Target, a bacterial DUF4304 domain-containing protein: MSAKGRELIDSALVPTHVKRPPKKPRFNYIVGFETRWHGGFFYFVAKYASPGPHASSPFFAQPFARFAYQGDGRFRLAYMRHTGQWWEIRSGIDMNEALEIVRQGGLFSP

Starting binder, a nanobody (VHH): EVQLVESGGGLVQPGGSLRLSCTASGMIGNIIEMGWYRQAPGNQRELAATIVLGRFEIYADSVKGRFTISRDKNTVYLQMNSLKPEDTAVYYCHLVERLAPLVYPDYWGQGTQVTVSS

The predicted pose of the binder on its target:
């Protein structure tokens, strides 16, 4: 899982989403990605820069995709809603299907 | 400013069907959620069905197998079959857009009444 997650980050997520920093940043922007294991879940996590003068830290991390193993090589895939709630969008899919959904982006809009 | 216009509510007998529609207009960014919530008298507003990323349908357990959500461009439809008195509620169209990283405004329609009564 971690090796395939790193492979997706390096081959697709970084090239797609990590751009030159804005010259006059008004909003948070993506600076990188990482993976995490926590509580039986595997996460993709976006790292953001916080350009505002009142930011408590220059960077913060936001998990945006969550994988839960179901057995037999199958996974549940959830995305992070704008409310902070995880919503499961697929279950019973193999690892390659799940990784491809994350690759395709959309709600996983770092 | 996104505007949502709903239609298709009404009075129907138990076992009947209704089809709701909602059209989004205005300056719309990247739509990430578009669907329907409902609120019965004395209850909190709850999800009925929504489409996420334009492709993943999510249904409340109480409506699975009876309701079908679909989307054509900026219009979302809810086909409601085998209606029960428990489905009586005001149904609200809901849309979430992404304007920028971590900036997700959402919008609600005015609501359309669905009444299931003999």
């Amino acid at each position: 899982m971690s090796a395939k997650g790193r492979e997706l980050i390096d081959s697709a997520l970084v090239p797609t989403h990590v751009k030159r920093p804005p010259k006059k940043p008004r909003f948070n922007y993506i600076v990188g990605f990482e993976t995490r294991w926590h509580g039986g879940f595997f996460y993709f996590v976006a790292k953001y820069a916080s350009p505002g003068p009142h930011a408590s830290s220059p960077f913060f991390a936001q998990p945006f995709a969550r994988f839960a193993y179901q057995g037999d090589g199958r996974f549940r895939l959830a995305y992070m809603r704008h409310t902070g709630q995880w919503w499961e969008i697929r279950s019973g899919i193999d690892m390659n299907e799940a990784l491809e959904i994350v690759r395709q982006g959309g709600l996983f809009s770092p | 400013e996104v505007q949502l216009v709903e239609s298709g509510g009404g009075l129907v007998q138990p076992g009947g069907s209704l089809r709701l529609s909602c059209t989004a207009s205005g300056m719309i960014g990247n739509i990430i959620e578009m669907g329907w919530y409902r609120q019965a008298p004395g209850n909190q507003r709850e999800l009925a069905a929504t489409i996420v990323l334009g492709r993943f349908e999510i249904y409340a357990d109480s409506v699975k197998g009876r309701f079908t959500i679909s989307r054509d461009k900026n219009t979302v439809y809810l086909q409601m079959n085998s209606l029960k008195p428990e489905d009586t509620a005001v149904y609200y169209c809901h849309l979430v857009e992404r304007l920028a990283p971590l900036v997700y405004p959402d919008y609600w329609g005015q609501g359309t009444q669905v009444t299931v009564s003999s």

The site comprised target strand residues Y29, I30, Y48, F60, Y79, R81 and W87 to R90, helix residue I101, and loop residues including H82, G106, L107, S109 and P110. In the starting nanobody, E33 of CDR1 met target Y79 and R81, CDR2 lay over the region around W87, I89 and L107, and CDR3 reached F27, Y48, F60, H82 and P110. Numbering is sequential along each chain and follows no antibody scheme.

Nothing was tested at the bench; all structures and effects on binding were model predictions. Mutations were made in the nanobody, and each candidate was compared with the parent, the best design up to that point.

The candidate F56Y was disfavored by the calculation. In CDR2, F56 had rested against target I89, R90 and I101. Tyrosine kept these neighbors and added L107, and binder R98 gained a hydrogen bond to the target S109 backbone. The contacts did not explain the decline, and phenylalanine stayed.

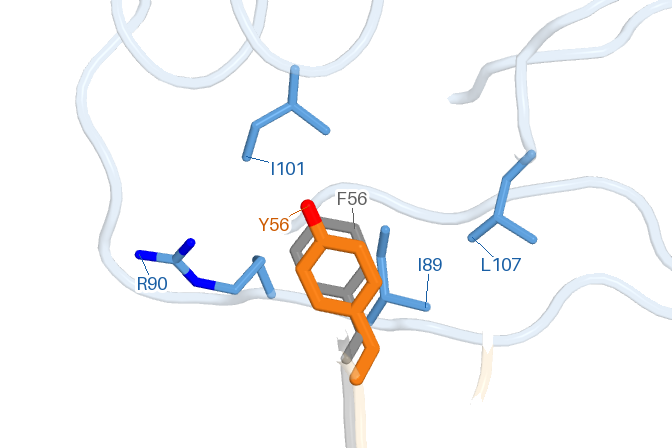
F56Y beside target I89, R90, I101 and L107, with the old side chain in gray, the new one in orange and target residues in blue. In every panel, a dashed line is a polar contact in that particular model; only those that persist from model to model count as bonds in the text.

V52L, also in CDR2, was favored and became the parent. Both side chains touched target Y79, W87 and L107, so the extra carbon of leucine probably filled this hydrophobic patch more snugly. Binder I58 moved from target W87 to I89, while binder F56 and A100 lost touch with target I101 and F27, respectively.

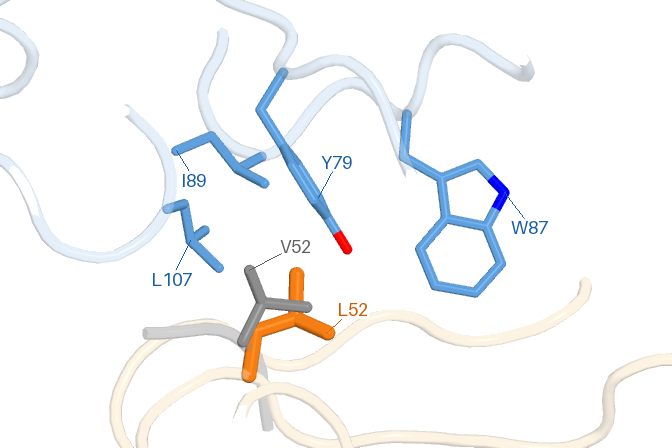
V52L with target Y79, W87, I89 and L107.

The calculation strongly disfavored L52V combined with I58R. The restored valine reached target Y79 and L107 but not W87. R58 traded isoleucine's contact with target I89 for one with W87 and a hydrogen bond to the E88 backbone. Undoing V52L presumably accounted for part of the loss, and a charge beside hydrophobic residues may have added to it.

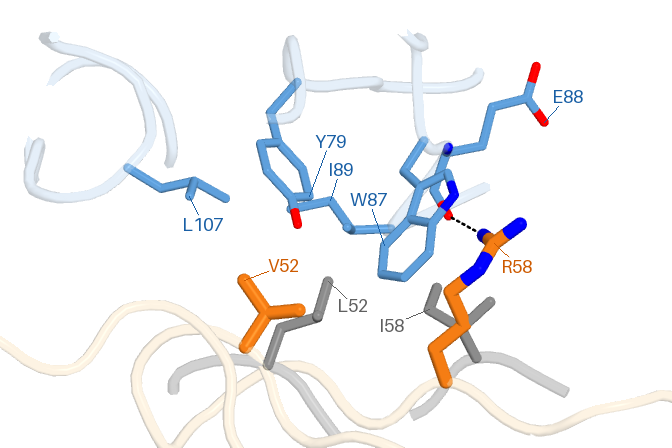
L52V and I58R with target Y79, W87, E88, I89 and L107.

F56Y together with P101I was favored, and both mutations were carried forward. In CDR3, P101 had only grazed target P110 in the parent, whereas isoleucine settled against target I30 and Y48. Y56 kept phenylalanine's contacts with target I89, R90 and L107, and binder R55 lost its hydrogen bond to target Q104. The new hydrophobic contacts were a plausible source of the gain, given the earlier result for F56Y, but P101I was not examined alone and the parent had since changed.

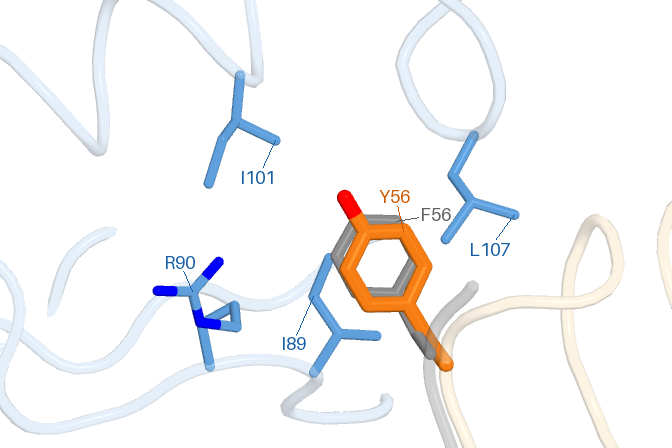
F56Y with target I89, R90, I101 and L107.

Pairing L53I with D106E was favored by the calculation and gave the next parent. In CDR2, I53 lay against target G106 and L107, as leucine had. In CDR3, D106 had made no stable contact, but glutamate, longer by one methylene, touched target H82 and hydrogen-bonded to it. This extra reach may have helped, although the two effects were not separated.

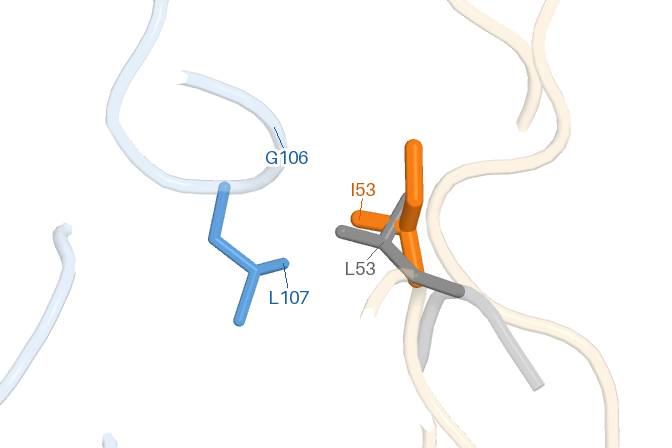
L53I with target G106 and L107.

I53R was disfavored, so isoleucine was retained. Arginine still contacted target G106 and L107 but formed no hydrogen bond or salt bridge. A glycine and a leucine offer a charged group little compensation for lost water, which may explain the preference for an aliphatic residue.

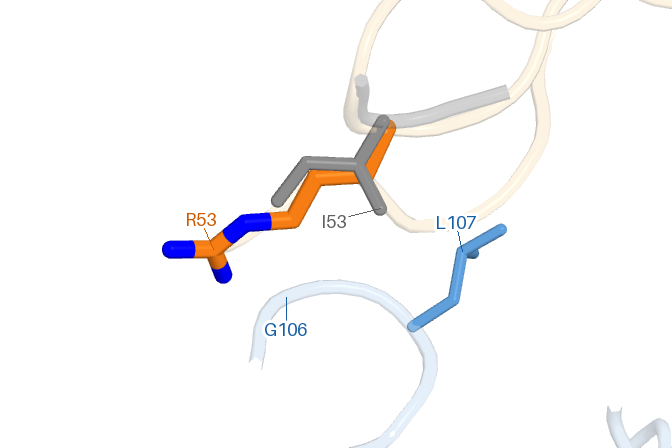
I53R with target G106 and L107.

The candidate carrying Y56S and E106R was heavily disfavored. The model could not place it reliably on the target, so its contacts were unknown. Serine removed the ring that had covered target I89, R90 and L107, and arginine reversed the charge of the residue bonded to target H82, next to the positive R81. Either could have been responsible.

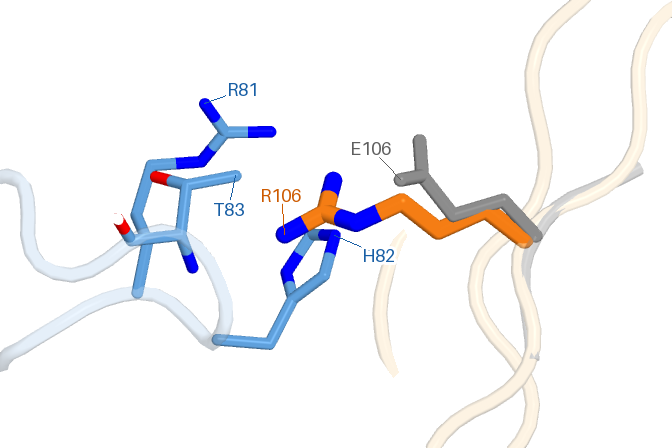
E106R with target R81, H82 and T83, shown with the variant laid onto the parent's pose.

L52I with V96Y was also disfavored by a wide margin. I52 kept target Y79, W87 and L107, and Y96 in CDR3 touched target H82 as valine had. Around them, binder I53 lost target G106, binder I58 lost W87 and binder E33 gained it, and the hydrogen bond from binder R98 moved from the target P110 backbone to that of S109. Branching nearer the backbone at 52, or the much larger ring at 96, may have disturbed the fit.

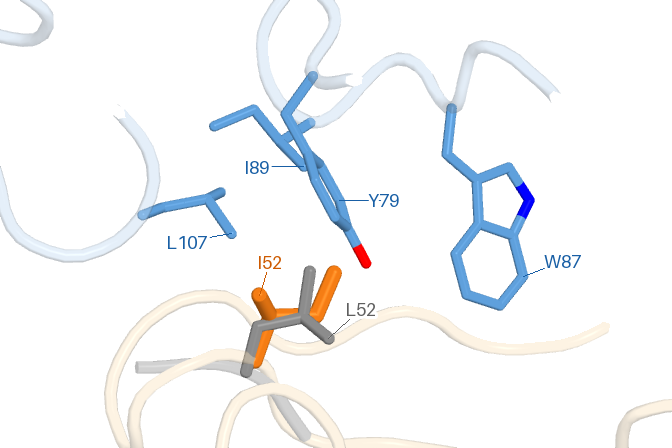
L52I with target Y79, W87, I89 and L107.

For E33D plus Y104D, the calculation was strongly unfavorable. E33 had formed both a salt bridge with target R81 and a hydrogen bond to target Y79; the shorter aspartate kept only the salt bridge. In CDR3, Y104 had leaned on target H82, which D104 scarcely reached. Binder L52 also lost target W87, and binder R98 again switched from P110 to S109. Shortening both side chains probably loosened this part of the interface.

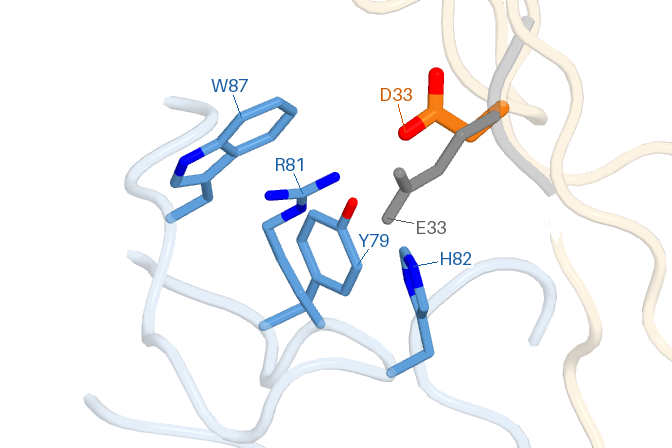
E33D with target Y79, R81, H82 and W87.

On its own, Y56V was disfavored. Tyrosine had spanned target I89, R90 and L107, whereas valine reached only I89. Hydrophobic character was apparently not enough here without the breadth of a ring.

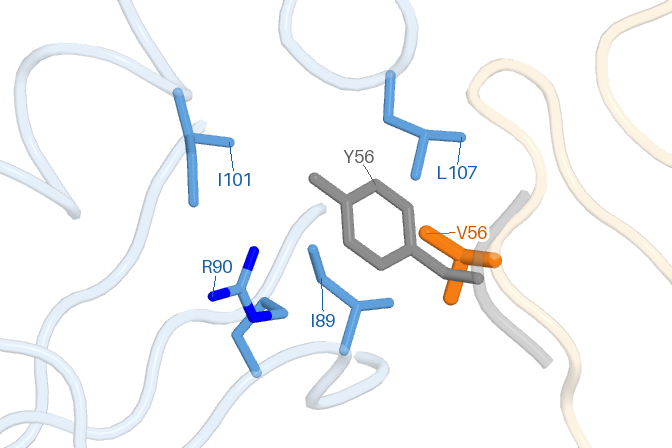
Y56V with target I89, R90, I101 and L107.

Combining L52P with Y56E was sharply disfavored, and no dependable binding geometry emerged. Proline removed the leucine that had met target Y79, W87 and L107 and may have distorted the CDR2 backbone. Glutamate replaced a ring with a charge on a largely hydrophobic patch, and the nearby target R90 evidently did not rescue the pair.

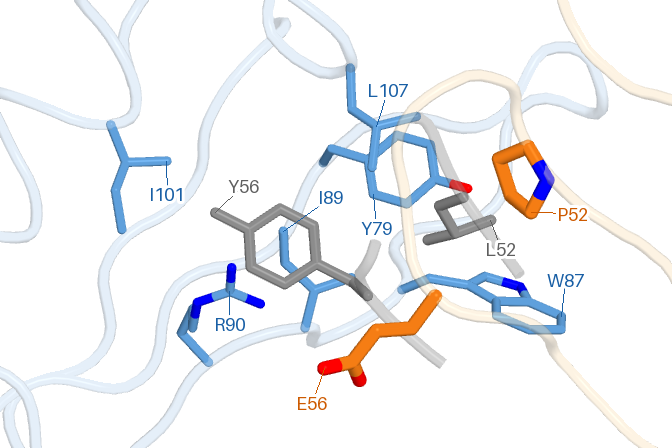
L52P and Y56E with target Y79, W87, I89, R90, I101 and L107.

The calculation disfavored L52M. Methionine kept leucine's contacts with target Y79, W87 and L107 and extended to I89, but binder framework residue Y37 lost the hydrogen bond it made to target R81 in the parent. The longer, more flexible chain may have fitted less well despite touching more of the target.

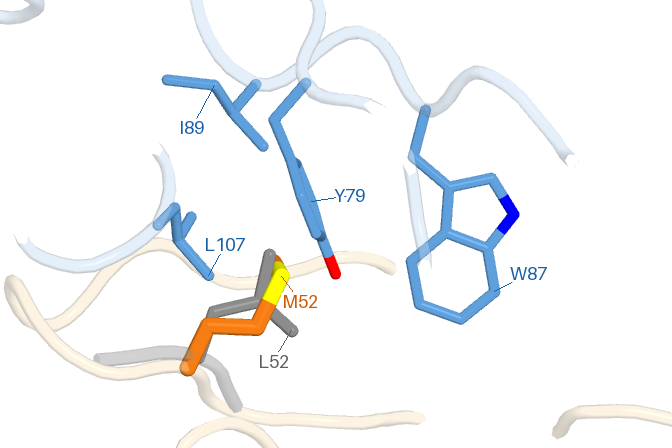
L52M with target Y79, W87, I89 and L107.

H94R and L102M, both in CDR3, were together strongly disfavored. The predicted complex was too uncertain for contacts to be assigned. H94 had sat at the fringe of target R81, where a second arginine might be repelled, and L102 had nestled against target Y48 and F60, where methionine might fit differently. Neither explanation was tested separately.

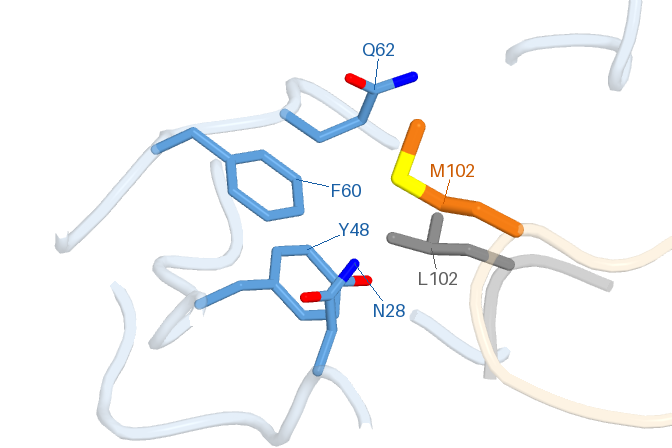
L102M with target N28, Y48, F60 and Q62.

R98N with L102F was disfavored to a similarly large degree. R98 had hydrogen-bonded to the target P110 backbone, whereas the shorter asparagine found no lasting partner. F102 kept target Y48 and F60 and added Q62, but the nanobody shifted on the target, binder Y37 lost its bond to R81, and binder I101 lost I30. The bulkier ring, the missing arginine or both may have displaced it.

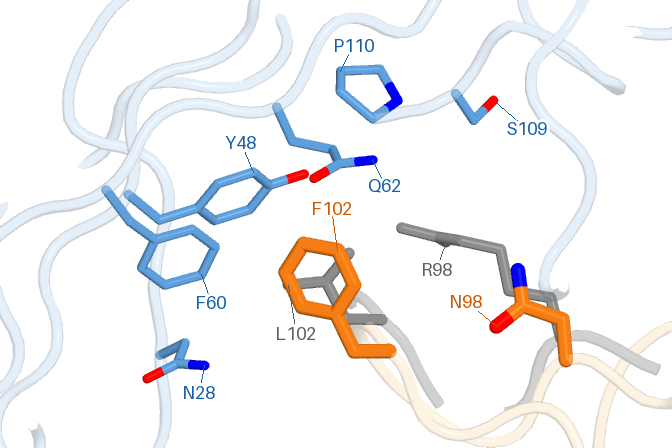
L102F and R98N with target N28, Y48, F60, Q62, S109 and P110.

The pair R98H and Y104A was disfavored by the calculation. Histidine only brushed target S109 and P110 and did not replace arginine's hydrogen bond, again suggesting that reach mattered at 98. A104 remained in contact with target H82, though with far less surface to offer than tyrosine. Their separate costs were unresolved.

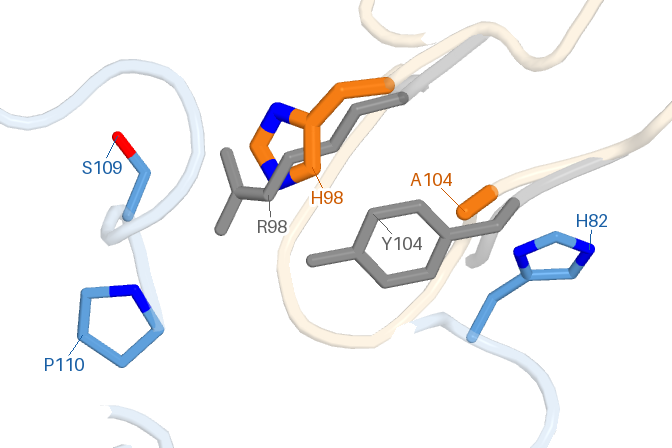
R98H and Y104A with target H82, S109 and P110.

P105A was about neutral in the calculation, and the parent was kept. Neither proline nor alanine at this CDR3 position made a steady contact with the target, and the rigidity of proline appeared dispensable.

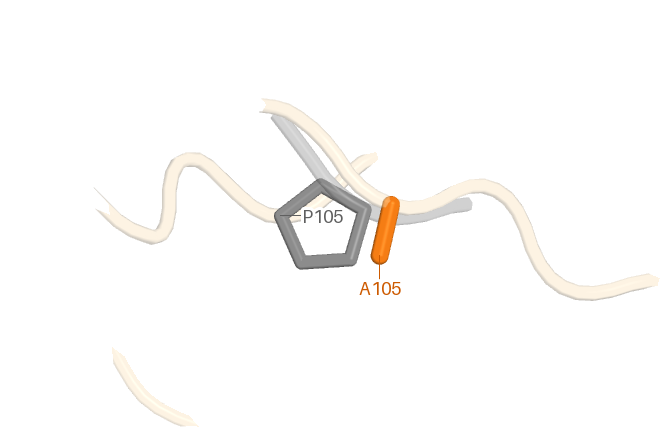
P105A, with no target residue close enough to be drawn.

The candidate with L52N and L102I was strongly disfavored, and its position on the target could not be predicted with confidence. Asparagine is close to leucine in size but would bring a polar amide to target Y79, W87 and L107. Isoleucine altered the branching of the side chain that had faced target Y48 and F60. Both hydrophobic patches may therefore have suffered.

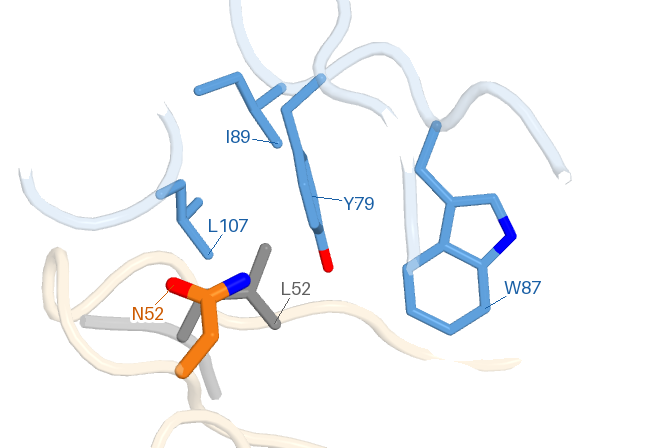
L52N with target Y79, W87, I89 and L107.

V96T with L102I was disfavored. Threonine preserved valine's contact with target H82, but I102 touched only F60 and no longer Y48. Binder I101 moved from target I30 to N28 and Y29, and binder R98 gained a hydrogen bond to the target S109 backbone. Leucine's shape may have been better suited to bridging the two aromatic rings, although the added polarity at 96 could also have contributed.

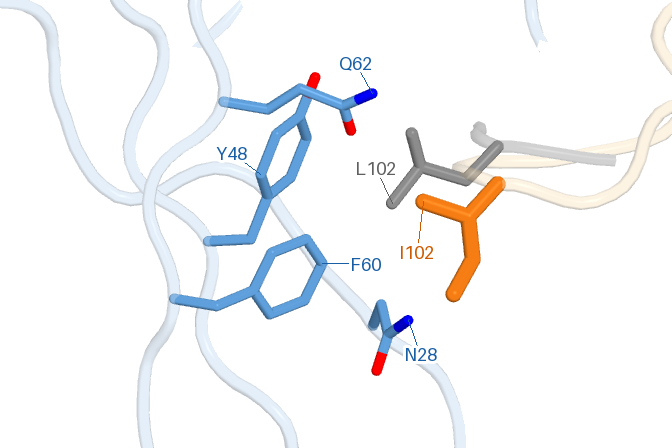
L102I with target N28, Y48, F60 and Q62.

The best design overall carried V52L, L53I, F56Y, P101I and D106E. The calculation favored it strongly over the starting nanobody, and its interface was predicted with confidence.

Final binder sequence: EVQLVESGGGLVQPGGSLRLSCTASGMIGNIIEMGWYRQAPGNQRELAATILIGRYEIYADSVKGRFTISRDKNTVYLQMNSLKPEDTAVYYCHLVERLAILVYPEYWGQGTQVTVSS

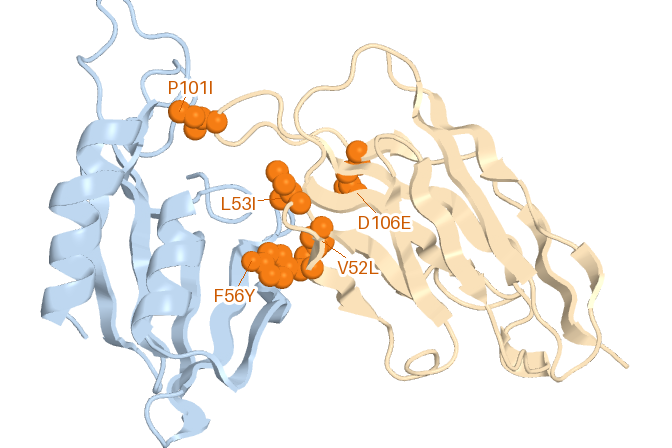
The whole final complex, with the target in pale blue, the binder in pale orange and side chains that differ from the start as orange spheres.

Taken together, the predictions favored two hydrophobic contact regions supported by long polar side chains. In CDR2, they preferred leucine at binder position 52 against target Y79, W87 and L107, an aliphatic residue at 53 against G106 and L107, and an aromatic ring at 56 across I89, R90 and L107, with no clear advantage for tyrosine over phenylalanine. Binder L47, T50 and I58 completed the cover of target W87. In CDR3, the favored arrangement placed binder I101 against target I30 and Y48, and binder L102 between target Y48 and F60.

The favored polar contacts ran from binder E33 to target Y79 and R81, from binder Y37 to R81, from binder R98 to the P110 backbone, and from binder E106 to H82, which binder V96 and Y104 also flanked. Position 105 tolerated alanine. The predictions argued against shortening the side chains at 33, 56, 98 or 104, adding charge or polarity to the hydrophobic CDR2 face, placing arginine near target R81 and H82, and replacing either L52 or L102, even with another hydrophobic residue. Many of these preferences rested on paired mutations and were less certain than those isolated at 52, 53 and 56.